A lysine, with its greasy stem and charged tip, stands near the end of a helix at this binding site. The target is a transposase IS200-like domain-containing protein from Collinsella, and the starting design is an 81-residue minibinder.

Target sequence: MPRCAREISLTGYYHVFDRGNSKQIIFEDDSDRYRFLSDISDRFACHDVAVLAWCLMDNHFHLMVDDPFDNLSKSMQCALTAYAKYFNGKTGRTGHLFDNRYSRVAVESDTQAVQLLDYIHLNPVKGALDSLEAYRWSSYKAYQLGYDPFDICDAAPHARYCRGFPSLLRAS

Starting design: QEEKSKEEYMEELFDLVMEYLAENESPEYQTFLKLFVEFYLKAKKQGEKGKEIAKEMIRMIKEGASMEELREFMEDFLENN

Computed backbone of the complex, before any changes:
């Protein structure tokens, strides 16, 4: 897909992801992860963009979002800029932290939303993790509990989408 | 023109399977996904053998293998490793 393709989603849902420039680490420790989540939460709330699912990997992240008012581009730019400034200041790094532009893909149906939820929550398995239940840095646990202990996403109204790997057992 | 690393093949396989499942909505989705996760984790532990298994499954998917053929491939690997 072209990098600039900005399809309008009929559901209002989007898959959003980005990676560290040259695949570099963007989170060195848990303080960085908390800061990133705070930057996302603050900027998205200001622009009426809701997070439906999230996963932070060492060198990239994935979100599923609800953006009914087409504010995601601005929200994401603000959040990534704030985080990059923090991370570069902390580490002494210079230059662009993230790849030139985050990716945005429309989610066109509830079926696609369910499958995207599984994809996002299984991303640690794609990487180095041996067990899905052990990974703290995603919304997987929120969907098991029906609320997000990090207070980033509201899993309760969307818990019915968790028909995939073990979340089926918790969501109602 | 360097050949992909094991990690690159494994990541390609993961994405290809998730795309395959998105295109093949069925009651078997959950069972297939669970089997794939078990398969994937074991292949990650296998070094060069894991790389070759990932390449073969990628090839099978790109050549249009059925869900049953893919399931049987994964089950055979799990039984013998």
């Amino acid at each position: 897909m072209p990098r600039c393709a900005r399809e309008i989603s009929l559901t209002g849902y989007y898959h959003v992801f980005d990676r560290g420039n040259s695949k570099q680490i963007i989170f060195e420790d848990d303080s960085d992860r908390y800061r990133f989540l705070s930057d996302i939460s603050d900027r998205f709330a200001c622009h009426d963009v809701a997070v439906l699912a999230w996963c932070l990997m060492d060198n990239h992240f994935h979100l599923m979002v609800d953006d009914p008012f087409d504010n995601l581009s601005k929200s994401m730019q603000c959040a990534l800029t704030a985080y990059a400034k923090y991370f570069n200041g902390k580490t002494g790094r210079t230059g662009h932290l993230f790849d030139n532009r985050y990716s945005r893909v429309a989610v066109e149906s509830d079926t696609q939303a369910v499958q995207l939820l599984d994809y996002i929550h299984l991303n640690p398995v794609k990487g180095a993790l041996d067990s899905l239940e052990a990974y703290r840095w995603s919304s997987y646990k929120a969907y098991q509990l029906g609320y997000d202990p990090f207070d980033i996403c509201d899993a309760a109204p969307h818990a019915r989408y968790c028909r995939g790997f073990p979340s089926l057992l918790r969501a109602s | 023109q360097e050949e992909k690393s094991k990690e690159e093949y494994m990541e390609e396989l993961f994405d290809l399977v998730m795309e395959y499942l998105a295109e093949n909505e069925s009651p078997e989705y959950q069972t297939f996904l669970k089997l794939f996760v078990e398969f994937y984790l074991k292949a990650k532990k296998q070094g060069e053998k894991g790389k070759e298994i990932a390449k073969e499954m990628i090839r099978m998917i790109k050549e249009g293998a059925s869900m049953e053929e893919l399931r049987e491939f994964m089950e055979d690997f799990l039984e013998n490793n």

All structures and binding effects described here come from computation, not measurement. Changes are always in the binder, and residues numbered above 100 are always the target's.

The lysine is K126. At the start, the binder's E11, F14, D15 and Y40 surround it, while other residues of binder helices 1 and 2 reach Q115, D118, Y119, L122 and V125. Each candidate is compared with the best design so far.

## Candidate 1

True or false: L21→I in helix 1, with K34→L in helix 2, changes predicted binding very little.

Result: False; it deteriorates sharply. The backbone of L21 hydrogen-bonds to Q115, whereas I21 only grazes that residue, and Y29 loses its packing against D118. L34 brushes F165, where the lysine had no lasting contact, apparently offering little in return. The starting design stays.

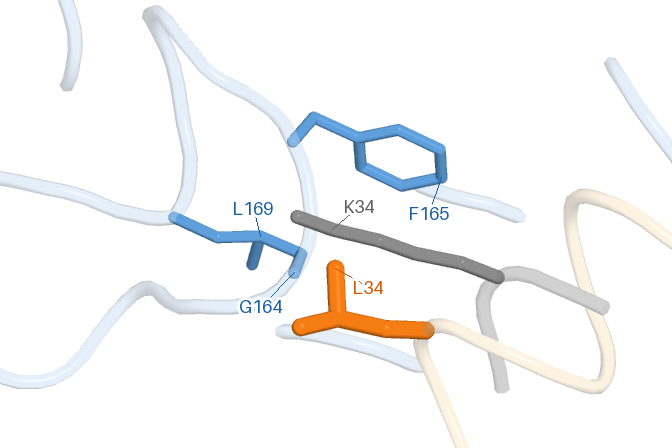
K34→L near target G164, F165 and L169, with the old side chain gray, the new one orange and target residues blue. Dashes in these pictures mark polar contacts in a single prediction; the text follows the consensus of the predictions, so the two can differ.

## Candidate 2

How do A22→F in helix 1 and K44→Q in helix 2 affect the computed thermodynamic favourability of binding?

Result: It goes up. A22 hardly reached Q115, but the larger F22 rests against Q112. Q44 hydrogen-bonds to the backbone of V125 and K126, where K44 bonded to that of V125 and G127.

The binder also repositions: F14 gains N123 and V125, and E8 forms a salt bridge with the target's K23, while M18, Y40 and L41 give up some contacts. Either change could be responsible, and both are carried forward.

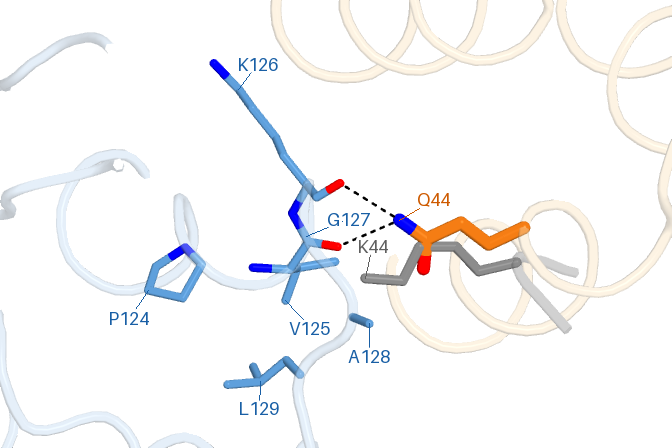
K44→Q beside target residues P124 through L129.

## Candidate 3

Is predicted binding enhanced by D15→E and F22→K, both in helix 1?

Result: No, it is essentially unaltered. E15 keeps the aspartate's hydrogen bond to Y119 and salt bridge with K126, and also leans on Y119. K22 gives up Q112 and merely skims Q115. As the binder moves, E11 gains a salt bridge with K126 and E8 loses its own. Gains and losses may cancel, and neither change is kept.

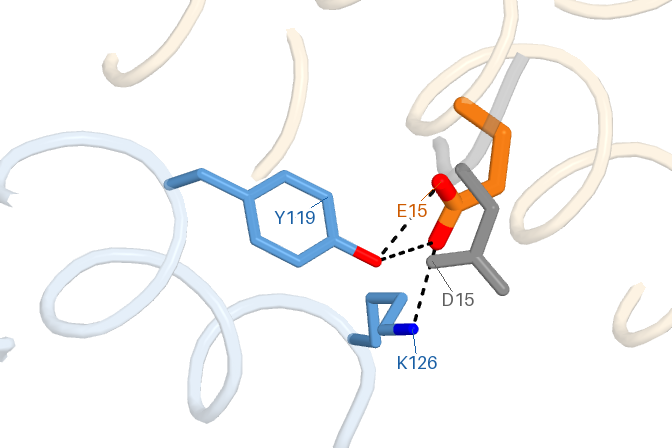
D15→E with target Y119 and K126.

## Candidate 4

True or false: L21→F and F22→H, neighbours in helix 1, change predicted binding very little.

Result: False; it deteriorates greatly. F21 loses the backbone hydrogen bond to Q115, and H22 lies against Q115 instead of Q112. The binder settles differently, without D15's bond to Y119 or E8's salt bridge. A side chain can influence where its backbone sits, which may explain the loss at position 21. Both changes are dropped.

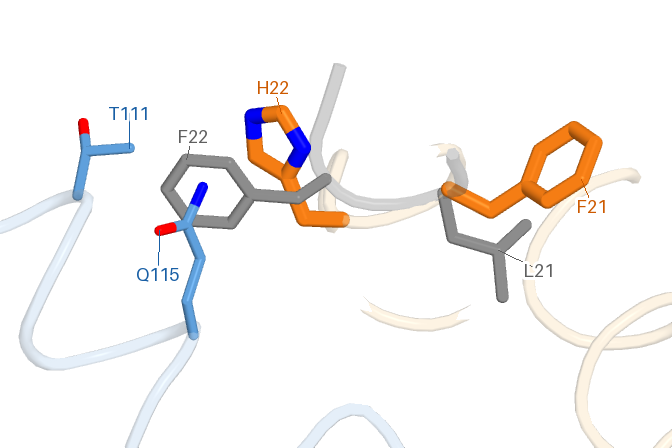
L21→F and F22→H near target T111 and Q115, with the old binder overlaid on the new pose.

## Candidate 5

How is the computed favourability of binding affected by F14→W in helix 1 and L41→K in helix 2?

Result: It goes down. W14 retains L122, V125 and K126 but loses the phenylalanine's contacts with Y119 and N123, suggesting that the larger ring fits less well. D15's bond to Y119 and E8's salt bridge also disappear. K41 touches V125 as the leucine did. Neither change is kept.

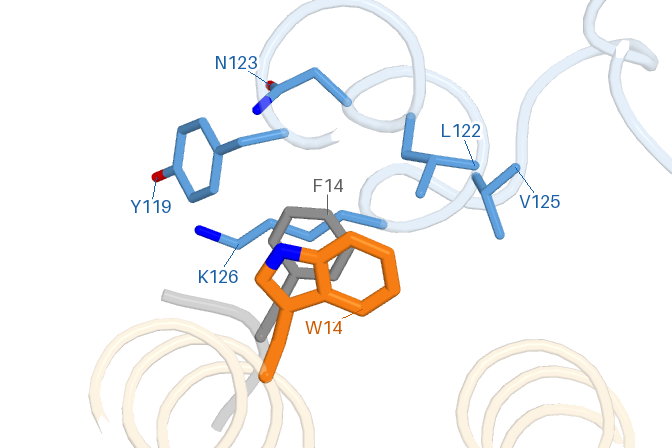
F14→W among target Y119, L122, N123, V125 and K126.

## Candidate 6

Do E7→Q and M18→F, both in helix 1, enhance predicted binding?

Result: Yes, it is enhanced. E7 had no lasting contact, whereas Q7, whose amide can donate a hydrogen bond, engages the backbone of K126. M18 touched only Y119, but F18 spreads across D118, Y119 and L122, plausibly covering this patch better with its flat ring.

Elsewhere, Y40 regains a bond to the K126 backbone and F22 meets Q115 and L116, while F14 loses N123 and V125 and E8 loses its salt bridge. Both changes are carried forward and share the credit.

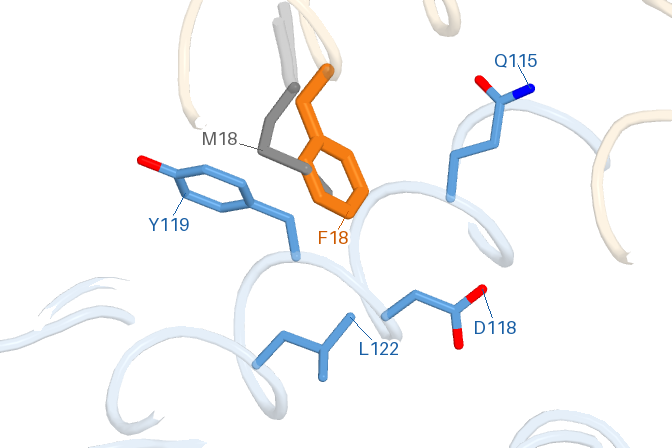
M18→F with target Q115, D118, Y119 and L122.

## Candidate 7

True or false: F22→L in helix 1 and L41→E in helix 2 change predicted binding very little.

Result: False; it improves. L22 nestles against Q112, whereas F22 lay on Q115 and L116. E41 maintains the leucine's contact with V125, and Q44 loses touch with A128. These contacts do not readily explain the gain. Both changes join the best design so far.

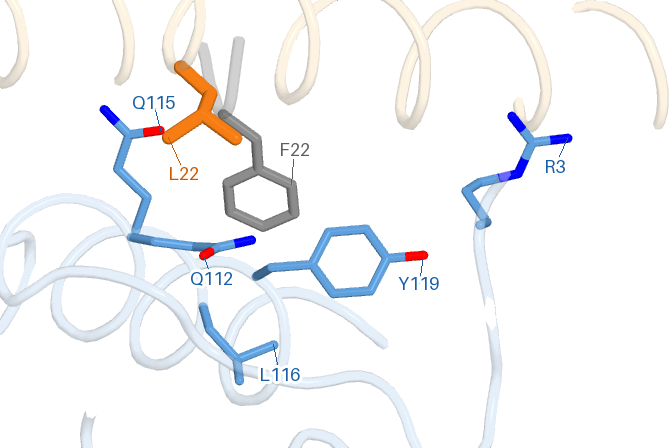
F22→L near target R3, Q112, Q115, L116 and Y119.

## Candidate 8

How do E11→Q and F18→L, both in helix 1, affect the computed thermodynamic favourability of binding?

Result: It goes down steeply. Q11 still lies against K126, but without a complementary negative charge. L18 scarcely reaches Y119 and leaves D118 and L122, probably being too small to replace the ring. The hydrogen bonds of Q7 and D15 go too, as does E41's contact with V125. Neither change is kept.

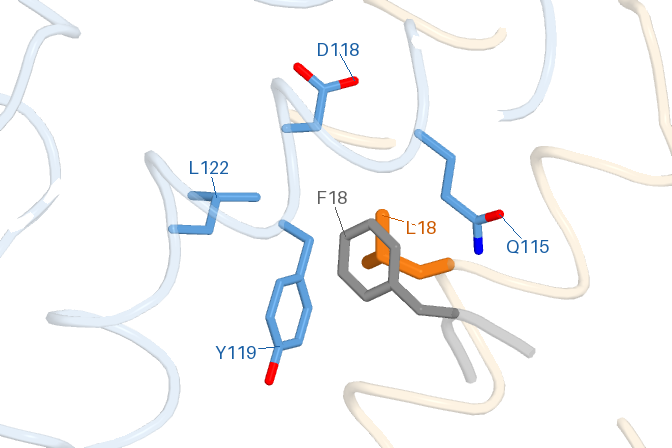
F18→L with target Q115, D118, Y119 and L122.

## Candidate 9

Is predicted binding enhanced by Q7→N in helix 1 and Y29→H in helix 2?

Result: No, it is diminished. N7 loses the bond to the K126 backbone. Y29 rested on Q115 and hydrogen-bonded to D118, whereas H29 bonds only to Q115. Both replacements are shorter and may simply fail to reach the old partners. Both are dropped.

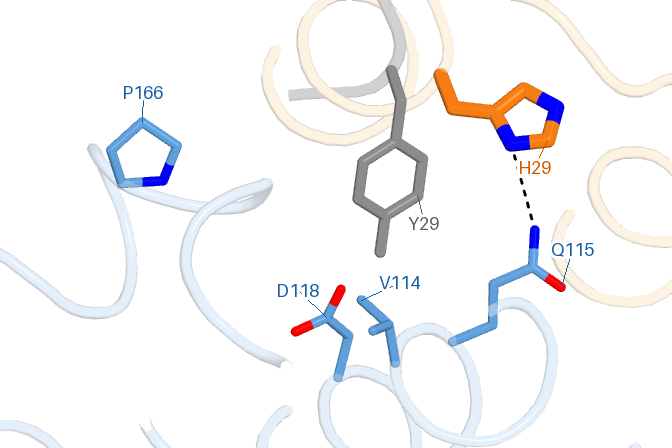
Y29→H near target V114, Q115, D118 and P166.

## Candidate 10

True or false: E11→A in helix 1 and Y29→W in helix 2 change predicted binding very little.

Result: False; it deteriorates markedly. The small, uncharged A11 only skims K126. W29 sits against V114 and Q115 but lacks the tyrosine hydroxyl, and the bond to D118 is gone. E25 also loses its packing against T111, and L33 its contact with L122. The best design so far stands.

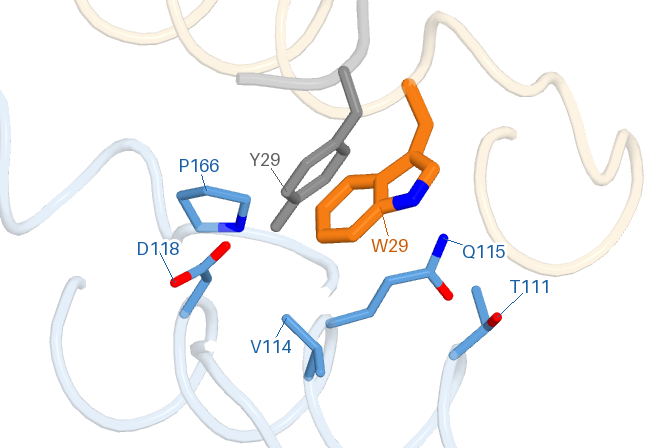
Y29→W among target T111, V114, Q115, D118 and P166.

## Candidate 11

How is the computed favourability of binding affected by E11→Q in helix 1 and E41→R in helix 2?

Result: It goes down a long way. Q11 this time loses steady touch with K126, and R41 trades V125 for a hydrogen bond to the L129 backbone. Q44 gains contacts, but F18 leaves L122 and Y40 loses its bond to K126. Both changes make the binder more positive, which may suit the region around this lysine poorly. Neither is kept.

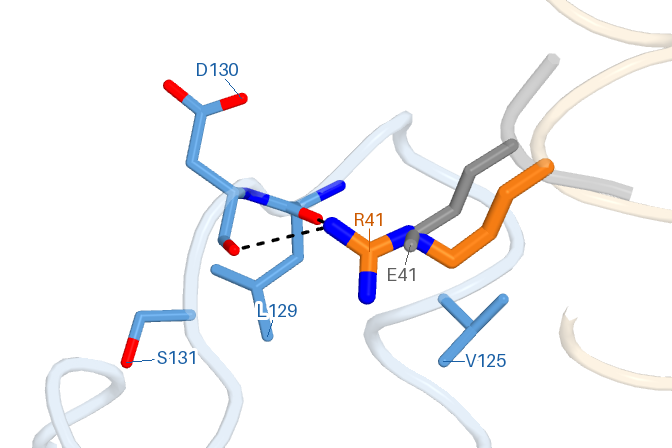
E41→R near target V125, L129, D130 and S131.

## Candidate 12

Do E11→F in helix 1 and Y40→E in helix 2 enhance predicted binding?

Result: No, it is greatly diminished. E11 lay against K126, while Y40 covered V125 and K126 and bonded to the lysine's backbone. With both replaced, the binder cannot be placed reliably, so its new contacts are unknown. Disturbing the lysine's partners on both helices is a plausible cause. Both changes are dropped.

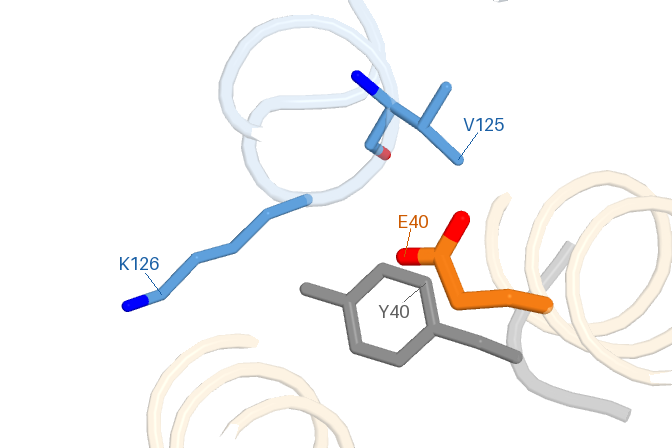
Y40→E with target V125 and K126.

## Candidate 13

True or false: F14→Y in helix 1 and L33→V in helix 2 change predicted binding very little.

Result: False; it deteriorates. Y14 keeps the ring's contacts with Y119, L122 and K126 and adds a hydrogen bond to the Y119 backbone. The shorter V33 leaves D118 and L122 for L168. That lost packing may outweigh the new bond, although partly burying a hydroxyl could also carry a cost. Neither change is kept.

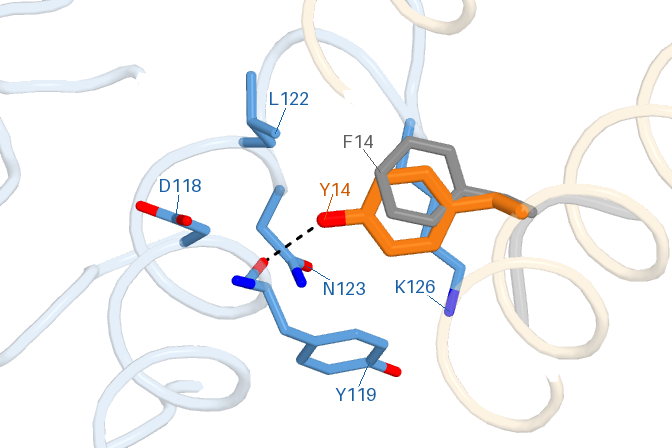
F14→Y among target D118, Y119, L122, N123 and K126.

## Candidate 14

How do E11→D in helix 1 and L33→M in helix 2 affect the computed thermodynamic favourability of binding?

Result: It goes down sharply. D11 preserves both the charge and the contact with K126, and Q44 gains a bond to that lysine's backbone. M33, however, leaves D118 and only brushes L122 and L168. Leucine's branched shape may fit better here, though the shorter acid could share the blame. Both changes are dropped.

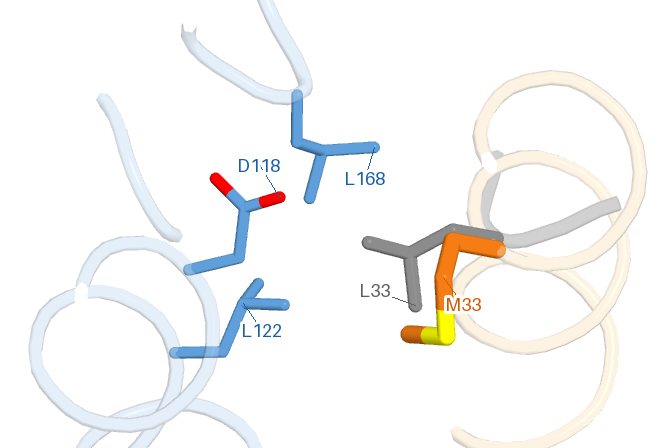
L33→M near target D118, L122 and L168.

## Candidate 15

Is predicted binding enhanced by E11→P and L21→Y, both in helix 1?

Result: No, it is much diminished. P11 still touches K126, but proline has no charge and tends to distort helices. Y21 loses the backbone bond to Q115. Q7 also releases K126 and L22 leaves Q112, consistent with a disturbance along the helix. Neither change is kept.

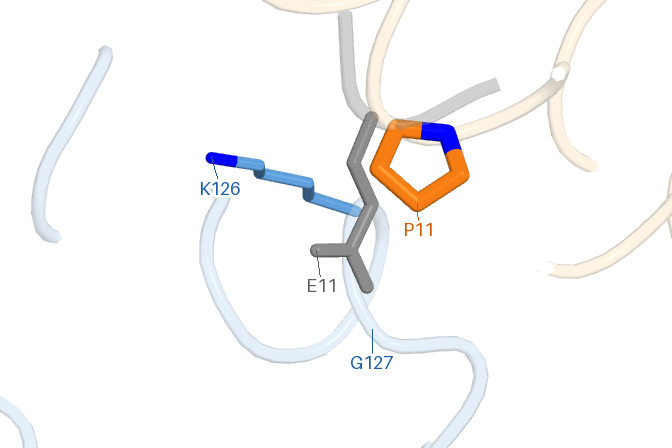
E11→P beside target K126 and G127.

## The design and its target

Candidate 7 is the best overall. It carries E7→Q, M18→F, A22→L (by way of phenylalanine), L41→E and K44→Q. Its interface is modelled with confidence, and it is predicted to bind far better than the starting design.

Final design: QEEKSKQEYMEELFDLVFEYLLENESPEYQTFLKLFVEFYEKAQKQGEKGKEIAKEMIRMIKEGASMEELREFMEDFLENN

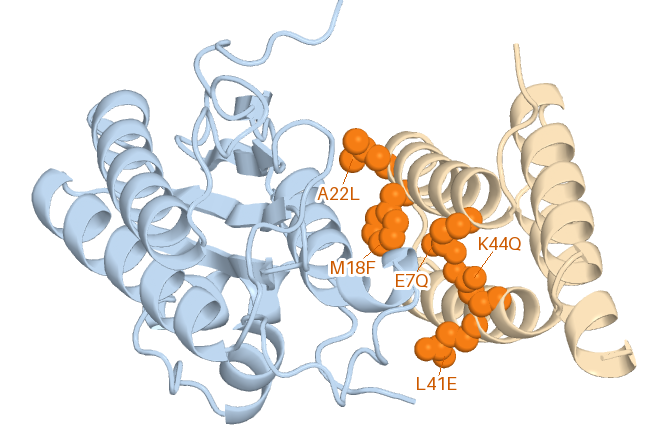
The whole final complex, with the target pale blue, the binder pale orange and side chains that differ from the start as orange spheres.

Because changes came in pairs, preferences at single positions remain inferences. The predictions favour a hydrophobic centre: phenylalanines at binder positions 14 and 18 over Y119 and L122, with L33 and V37 also meeting L122.

Around K126, they favour glutamate at 11, an acid at 15 for the salt bridge, and glutamine at 7 and tyrosine at 40 to reach the backbone. E41 sits beside V125, while Q44 has no steady contact in the final model. At the other end, L21 bonds to Q115 through its backbone, L22 rests on Q112, E25 bonds to T111, and Y29 reaches D118.

The predictions argue against replacing E11 or L21, since every candidate that does so fares far worse. They also disfavour a smaller side chain at 18, a larger ring at 14, a positive charge at 41, and changes that cost Q7, Y29, L33 or Y40 their target partners.